Editing a nanobody against a 2Fe-2S domain protein

The binder covers a patch of beta strands and neighboring loops, with both charged and greasy side chains, on a 2Fe-2S iron-sulfur cluster binding domain-containing protein from a Saprospiraceae bacterium. All structures and binding outcomes here are computed, and none has been measured.

Target sequence: MEWLTVYIRDKNQIDHAIQIPNEASYSLMELLKASELPILGTCGGMALCASCHIYVHSENILPGMKDAEELLLDSLVNSQTNSRLSCQIPVGDYLDQLIIEIADQ

Starting nanobody: QVQLVESGGGLVQAGGSLRLSCAASRSTDDILLMGWYRQAPGKQRELVADIGRRGGTRYADSVKGRFTIARDNAKNTAYLQMNSLKPEDTAVYYCNAMDRRQLGDGLWGQGTQVTVSS

Folding the sequences together gives this model.
Amino acid sequence: MEWLTVYIRDKNQIDHAIQIPNEASYSLMELLKASELPILGTCGGMALCASCHIYVHSENILPGMKDAEELLLDSLVNSQTNSRLSCQIPVGDYLDQLIIEIADQ
Amino acid sequence: QVQLVESGGGLVQAGGSLRLSCAASRSTDDILLMGWYRQAPGKQRELVADIGRRGGTRYADSVKGRFTIARDNAKNTAYLQMNSLKPEDTAVYYCNAMDRRQLGDGLWGQGTQVTVSS
């Protein structure tokens, strides 16, 4: 099984590297949650897409945003040009060496 | 082990400018992200600006348009140009880096004081 490396700054400013399986049936969010890191620190109790808000600091070419993702990100006060929703990013080869930061609300 | 050496702080009058530098002691290949945080007395440390290896930048809303972050990968150095300084910018400024060889708490400088007098 091919493994990809993702570098993560969590909401507490702690830096991690995780290994994720290259399995297209998963989203990036699902593998981040499975890593047992404190990656989603301000969950609102409901499974809201905003809780999967990340900043992408590397130049990986990710699948483009759909309209729903763009609209949700436009509604967030802490959104930046490098914001994505990790639930909207399928796992694929393009994630290798990804550098992300978990957005804090 | 990489160390961060900060310079450029000081006392300046409102409306003035300062330029902070942060030099990493080793190769840039492993320094994935560099940035500046600040902490005023009695307040929590907050992001000011950061920059990735390839030049992507982020700024706090309170400093947008006044501060510019840049990175010289050949010199392993990040720069924070601070223009139009306000008394509210008074804080200790800390350089920070994500080094893929030294994960965890990250790399932090010892801080440099910036004081903006009215």

Numbering is sequential along each chain, with no antibody scheme. Residues are the binder's unless marked as the target's. At the outset, the binder's CDR3 loop lies along target R9 and D15 through A17, CDR1 rests on target Y7, H57 and I99, and CDR2 reaches target E59, Q80 and E101. Each variant is made from, and compared with, the best design so far, called the current lead.

1. Q: D50T/G106S: keep or toss, going by predicted binding? A: Keep; predicted binding improves, and both edits carry forward. In CDR2, D50 sits near the like-charged target E101, whereas neutral T50 only brushes it and target H57. In CDR3, G106 grazes target D15, while S106 hydrogen-bonds to the backbone of target Q13. Nearby contacts shift too: Y37 loses its bond to target Q13, and Y59 gains one to target Q80. Less repulsion and better backbone pairing could each help.

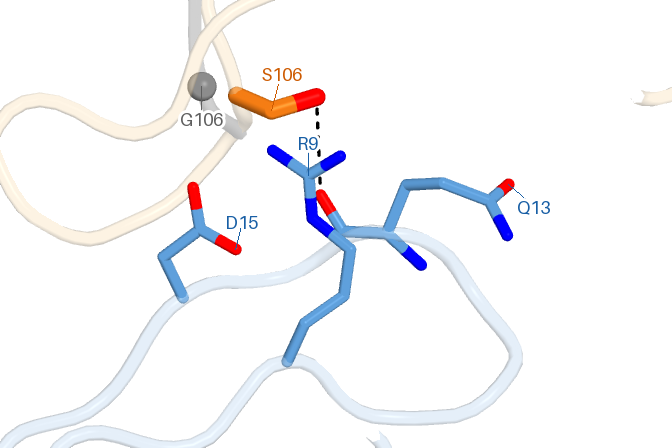
G106S beside target R9, Q13 and D15, with the old side chain gray, the new one orange and target residues blue. Each close-up shows one of several predicted models, with close polar atoms joined by dashes; the text follows the consensus of the predictions, so the two can differ.

2. Q: How is T57Y/A97Y expected to bind compared with the current lead? A: More weakly, in the model. Y57 in CDR2 gains a backbone hydrogen bond to target N82, which T57 only skims. However, Y97 in CDR3 gives up alanine's backbone bond to target R9, and L33 leaves target I99. These losses may outweigh the gain.

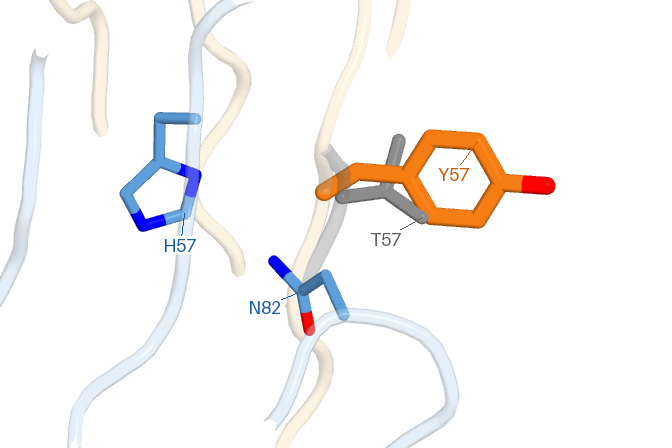
T57Y near target H57 and N82.

3. Q: I'm curious: does M98F leave the target more firmly bound in the prediction? A: Yes, more firmly, and it becomes the current lead. M98 in CDR3 lies against target R9 and D15; F98 keeps both and adds target Y7 and I8. The broad, rigid ring probably covers this strand surface better than a flexible methionine.

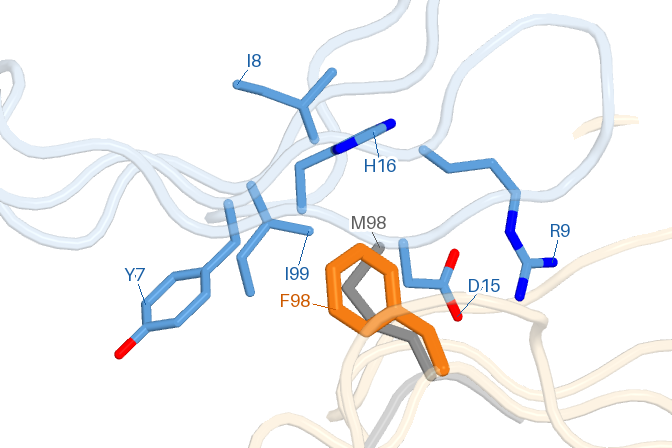
M98F among target Y7, I8, R9 and D15.

4. Q: Tell me if L33I/G52L compromises predicted binding. A: Yes, severely, and no reliable complex emerges. In the current lead, L33 of CDR1 nestles against target R9, H57 and I99, and G52 of CDR2 just reaches target H57. Isoleucine branches closer to the backbone and leucine adds bulk, so either could spoil the fit.

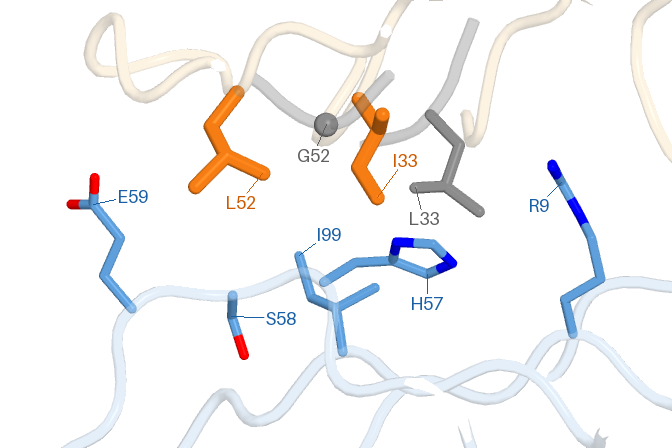
L33I/G52L near target R9, H57 and I99.

5. Q: Is L103Q/G104H predicted to be worse at binding than the current lead? A: Yes, far worse, with no dependable placement on the target. In CDR3, L103 covers target D15, H16 and A17, and G104 pairs backbone to backbone with target D15. Glutamine may be too polar for that spot, or histidine may crowd the pairing.

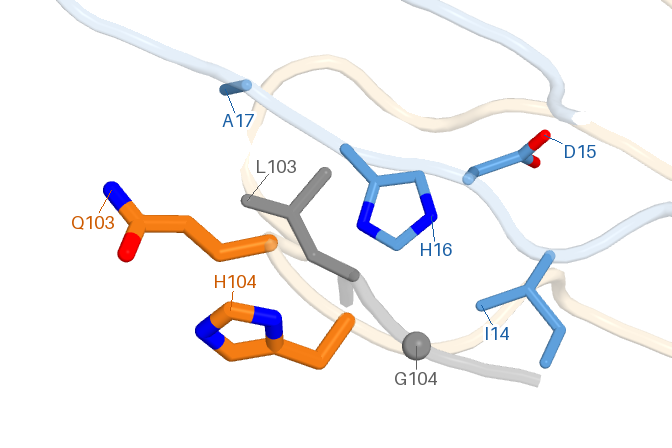
L103Q/G104H along target I14 through A17.

6. Q: Rate G56V/S106K for modelled binding: helps, hurts, or neutral? A: Hurts greatly, leaving the binding geometry uncertain. G56 in CDR2 lightly touches target H57, and S106 bonds to the backbone of target Q13. Valine may restrict a loop that needs glycine, while lysine removes the small hydroxyl side chain and brings positive charge near target R9.

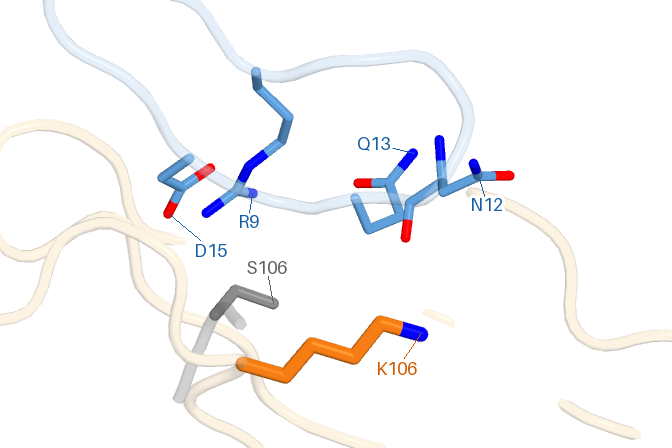
S106K near target R9, Q13 and D15.

7. Q: N96L/D105F: keep or toss, on expected binding? A: Toss; expected binding falls sharply, and the model cannot dock it convincingly. N96 hydrogen-bonds to target R9, which a leucine side chain cannot do. D105, also in CDR3, only grazes target Q13 and I14, so its contacts say little about the phenylalanine's part.

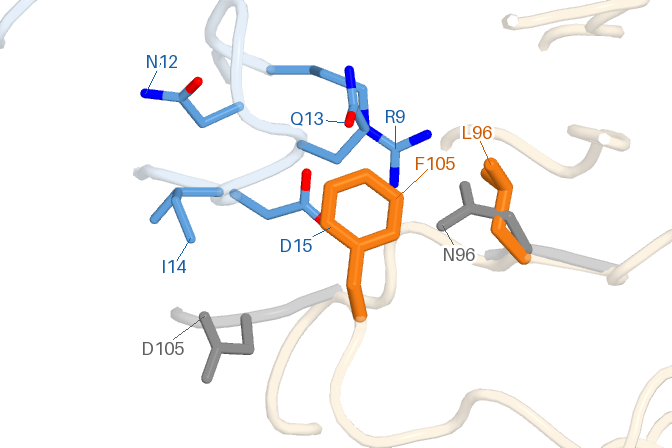
N96L/D105F laid onto the earlier design's pose, near target R9, Q13 and I14.

8. Q: Describe how D105E/S106T is predicted to bind relative to the current lead. A: Much more weakly. Like the aspartate, E105 makes only glancing contact around target Q13 and I14. T106 loses serine's hydrogen bonds to target Q13, and L33 slips off target R9. Threonine's extra methyl may disturb the backbone pairing, though this variant cannot separate the edits.

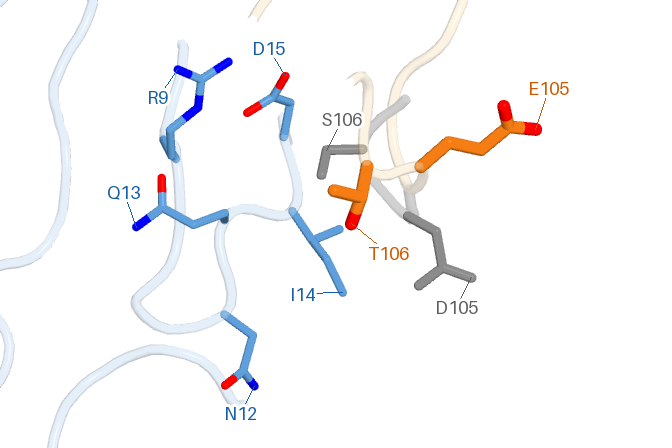
D105E/S106T beside target Q13, I14 and D15.

9. Q: I'd appreciate your insight: does G55R/F98Y hold the target more firmly in the model? A: No, far less firmly, and no trustworthy pose appears. G55 in CDR2 has no lasting target contact, but arginine could alter its loop. Y98 adds a hydroxyl to the ring lying on target Y7, I8, R9 and D15, possibly without room for it.

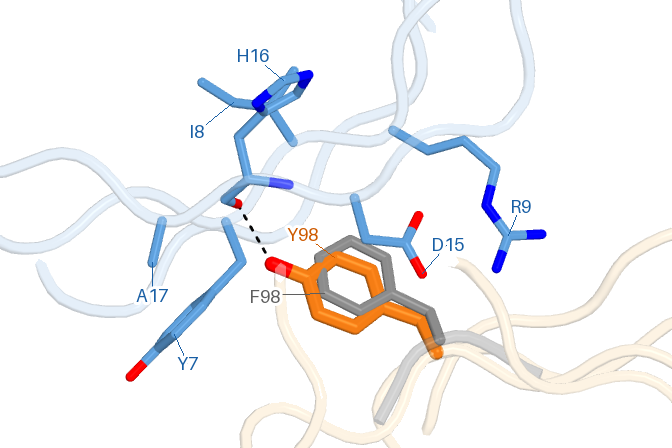
F98Y near target Y7, I8, R9 and D15.

10. Q: Does T57E/D105E compromise computed binding? A: It doesn't; it strengthens it, and both edits join the current lead. E57 skims target Q80 and N82 just as threonine does. The longer E105 now settles against target I14, which may help. Framework Y37 gains a hydrogen bond to target R9 as A97 loses its own. Since D105E is accepted here, S106T looks the likelier culprit in variant 8.

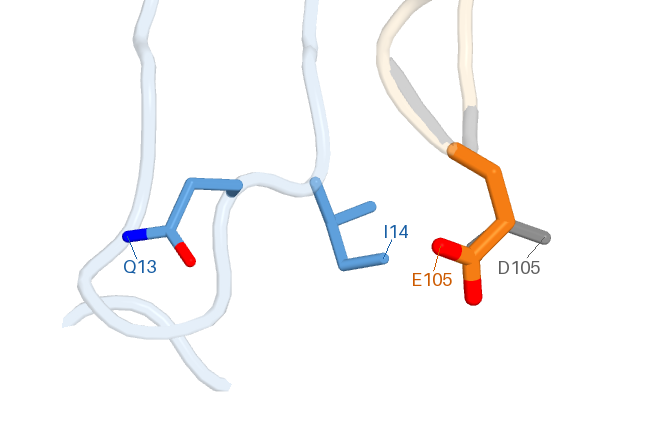
D105E beside target Q13 and I14.

11. Q: Is R58M expected to bind worse than the current lead? A: Yes, much worse. R58 in CDR2 lies across target Y55, Q80 and E101 and forms a salt bridge with that glutamate. M58 rests on target N82 instead. The interface rearranges, with L33 leaving target R9 and I99 and Y37 switching from target R9 to E101. The arginine seems to hold the binder in position.

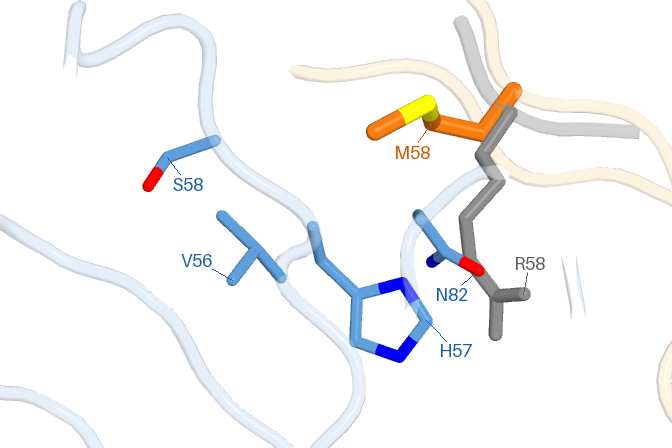
R58M near target H57 and N82, with the old binder laid onto the new pose.

12. Q: Rate R58V in the prediction: helps, hurts, or neutral? A: Hurts, though less than methionine. V58 keeps target Y55 and Q80 and adds target H57, to which T50 now hydrogen-bonds. The salt bridge to target E101 is again missing, which suggests that greasy contact cannot fully replace the charge.

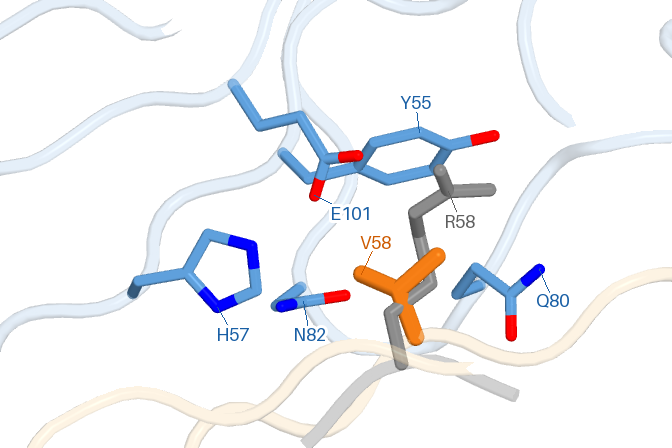
R58V among target Y55, H57, Q80 and E101.

13. Q: T28I/G56F: keep or toss, judging by modelled binding? A: Toss; modelled binding worsens greatly. Position 28 in CDR1 makes no steady contact either way. G56, whose backbone bonds to target H57 in the current lead, becomes a ring lying on target H57 and N82 without that bond. Y37 loses target R9 and framework K64 loses target Q80; new bonds from A97 and S106 apparently do not compensate.

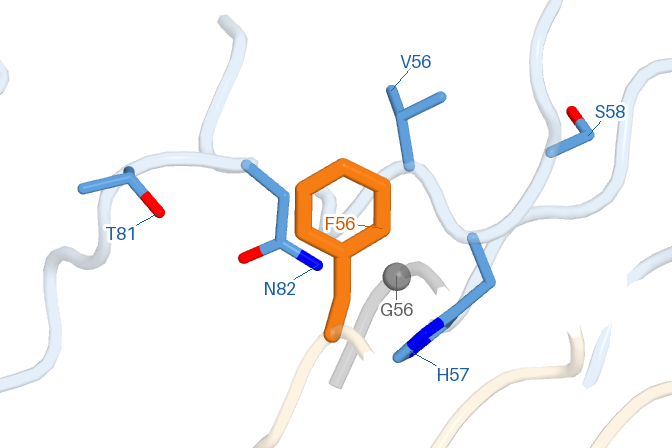
G56F near target H57 and N82.

14. Q: How does F98K's predicted binding compare with the current lead's? A: It is far weaker, with no credible bound arrangement. Lysine removes the ring covering target Y7, I8, R9 and D15. It probably fills that space poorly, and its charge may repel target R9 despite the nearby aspartate.

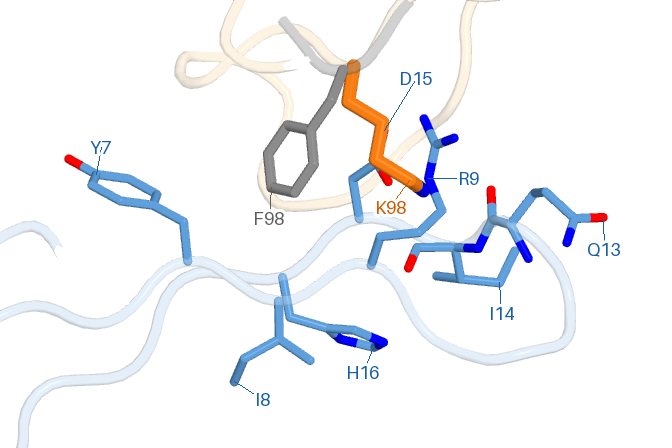
F98K laid onto the earlier design's pose, near target Y7, I8, R9 and D15.

15. Q: I wonder, is the target predicted to be held more firmly with G104W? A: No, much less firmly, and the model finds no convincing complex. G104 pairs its backbone with target D15. Tryptophan likely blocks that close approach or distorts the loop, which would also fit the histidine result in variant 5.

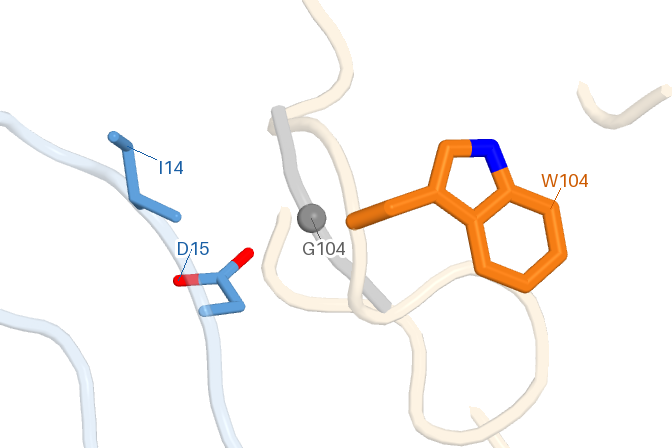
G104W beside target I14 and D15.

16. Q: Tell me whether R54S/G56F is expected to compromise binding. A: Yes, the prediction is weaker. S54 in CDR2 keeps arginine's contact with target E59 and adds a hydrogen bond to the backbone of target H57. F56 spreads over target H57, S58 and E59, but glycine's backbone bond and K64's contact with target Q80 vanish again. The repeated losses cast suspicion on G56F.

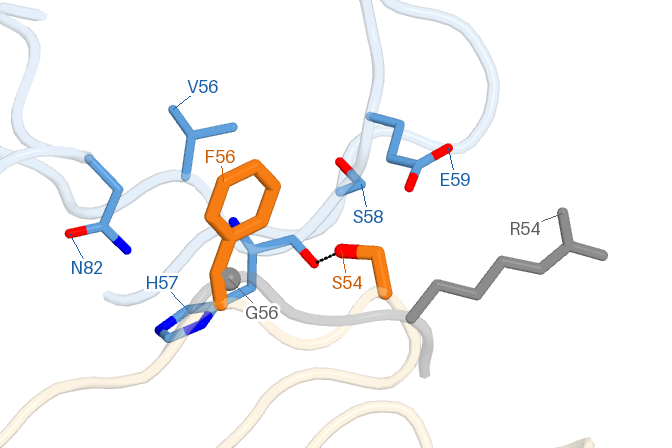
R54S/G56F along target H57, S58 and E59.

17. Q: Is R58S/F98Y a worse binder than the current lead, as computed? A: Yes, far worse, and its position on the target is unresolved. Serine cannot make R58's salt bridge to target E101, and tyrosine again alters the ring on target Y7, I8, R9 and D15. Either edit could be responsible.

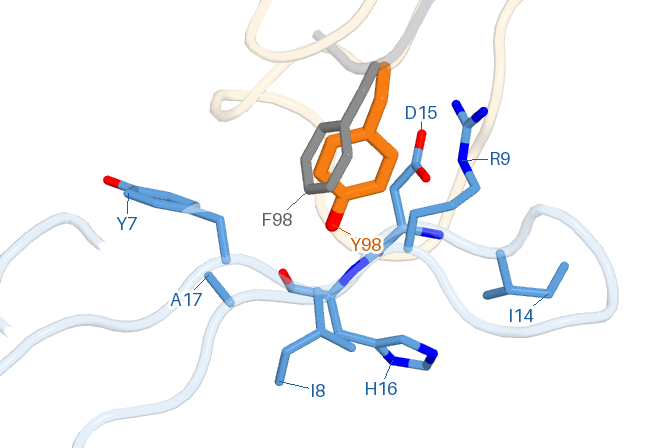
F98Y laid onto the earlier design's pose, near target Y7, I8, R9 and D15.

The best design overall is variant 10, carrying D50T/T57E/M98F/D105E/G106S. It is predicted to bind far better than the starting nanobody, and its modelled interface is confident.

Final sequence: QVQLVESGGGLVQAGGSLRLSCAASRSTDDILLMGWYRQAPGKQRELVATIGRRGGERYADSVKGRFTIARDNAKNTAYLQMNSLKPEDTAVYYCNAFDRRQLGESLWGQGTQVTVSS

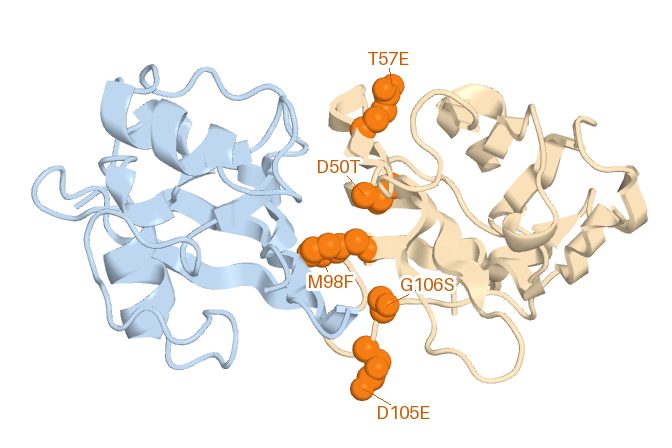
The whole final complex, with the target pale blue, the binder pale orange and side chains that differ from the start as orange spheres.

On this target, the predictions favor a CDR3 that pairs its backbone with target Q13 and D15, and a CDR2 anchored at target E101. The clearest preferences come from single edits: phenylalanine at binder position 98 over target Y7 through R9, arginine at 58 for the salt bridge, and glycine at 104 for a close approach to target D15.

Paired edits give less certain support to serine at binder position 106, neutral threonine at 50, glutamates at 57 and 105, and glycine at 56. They also favor keeping the greasy L33 and L103, and N96 as a hydrogen-bond partner for target R9. The predictions argue against bulk at binder positions 56, 104 and 106, lysine and possibly tyrosine at 98, and giving up the charge at 58.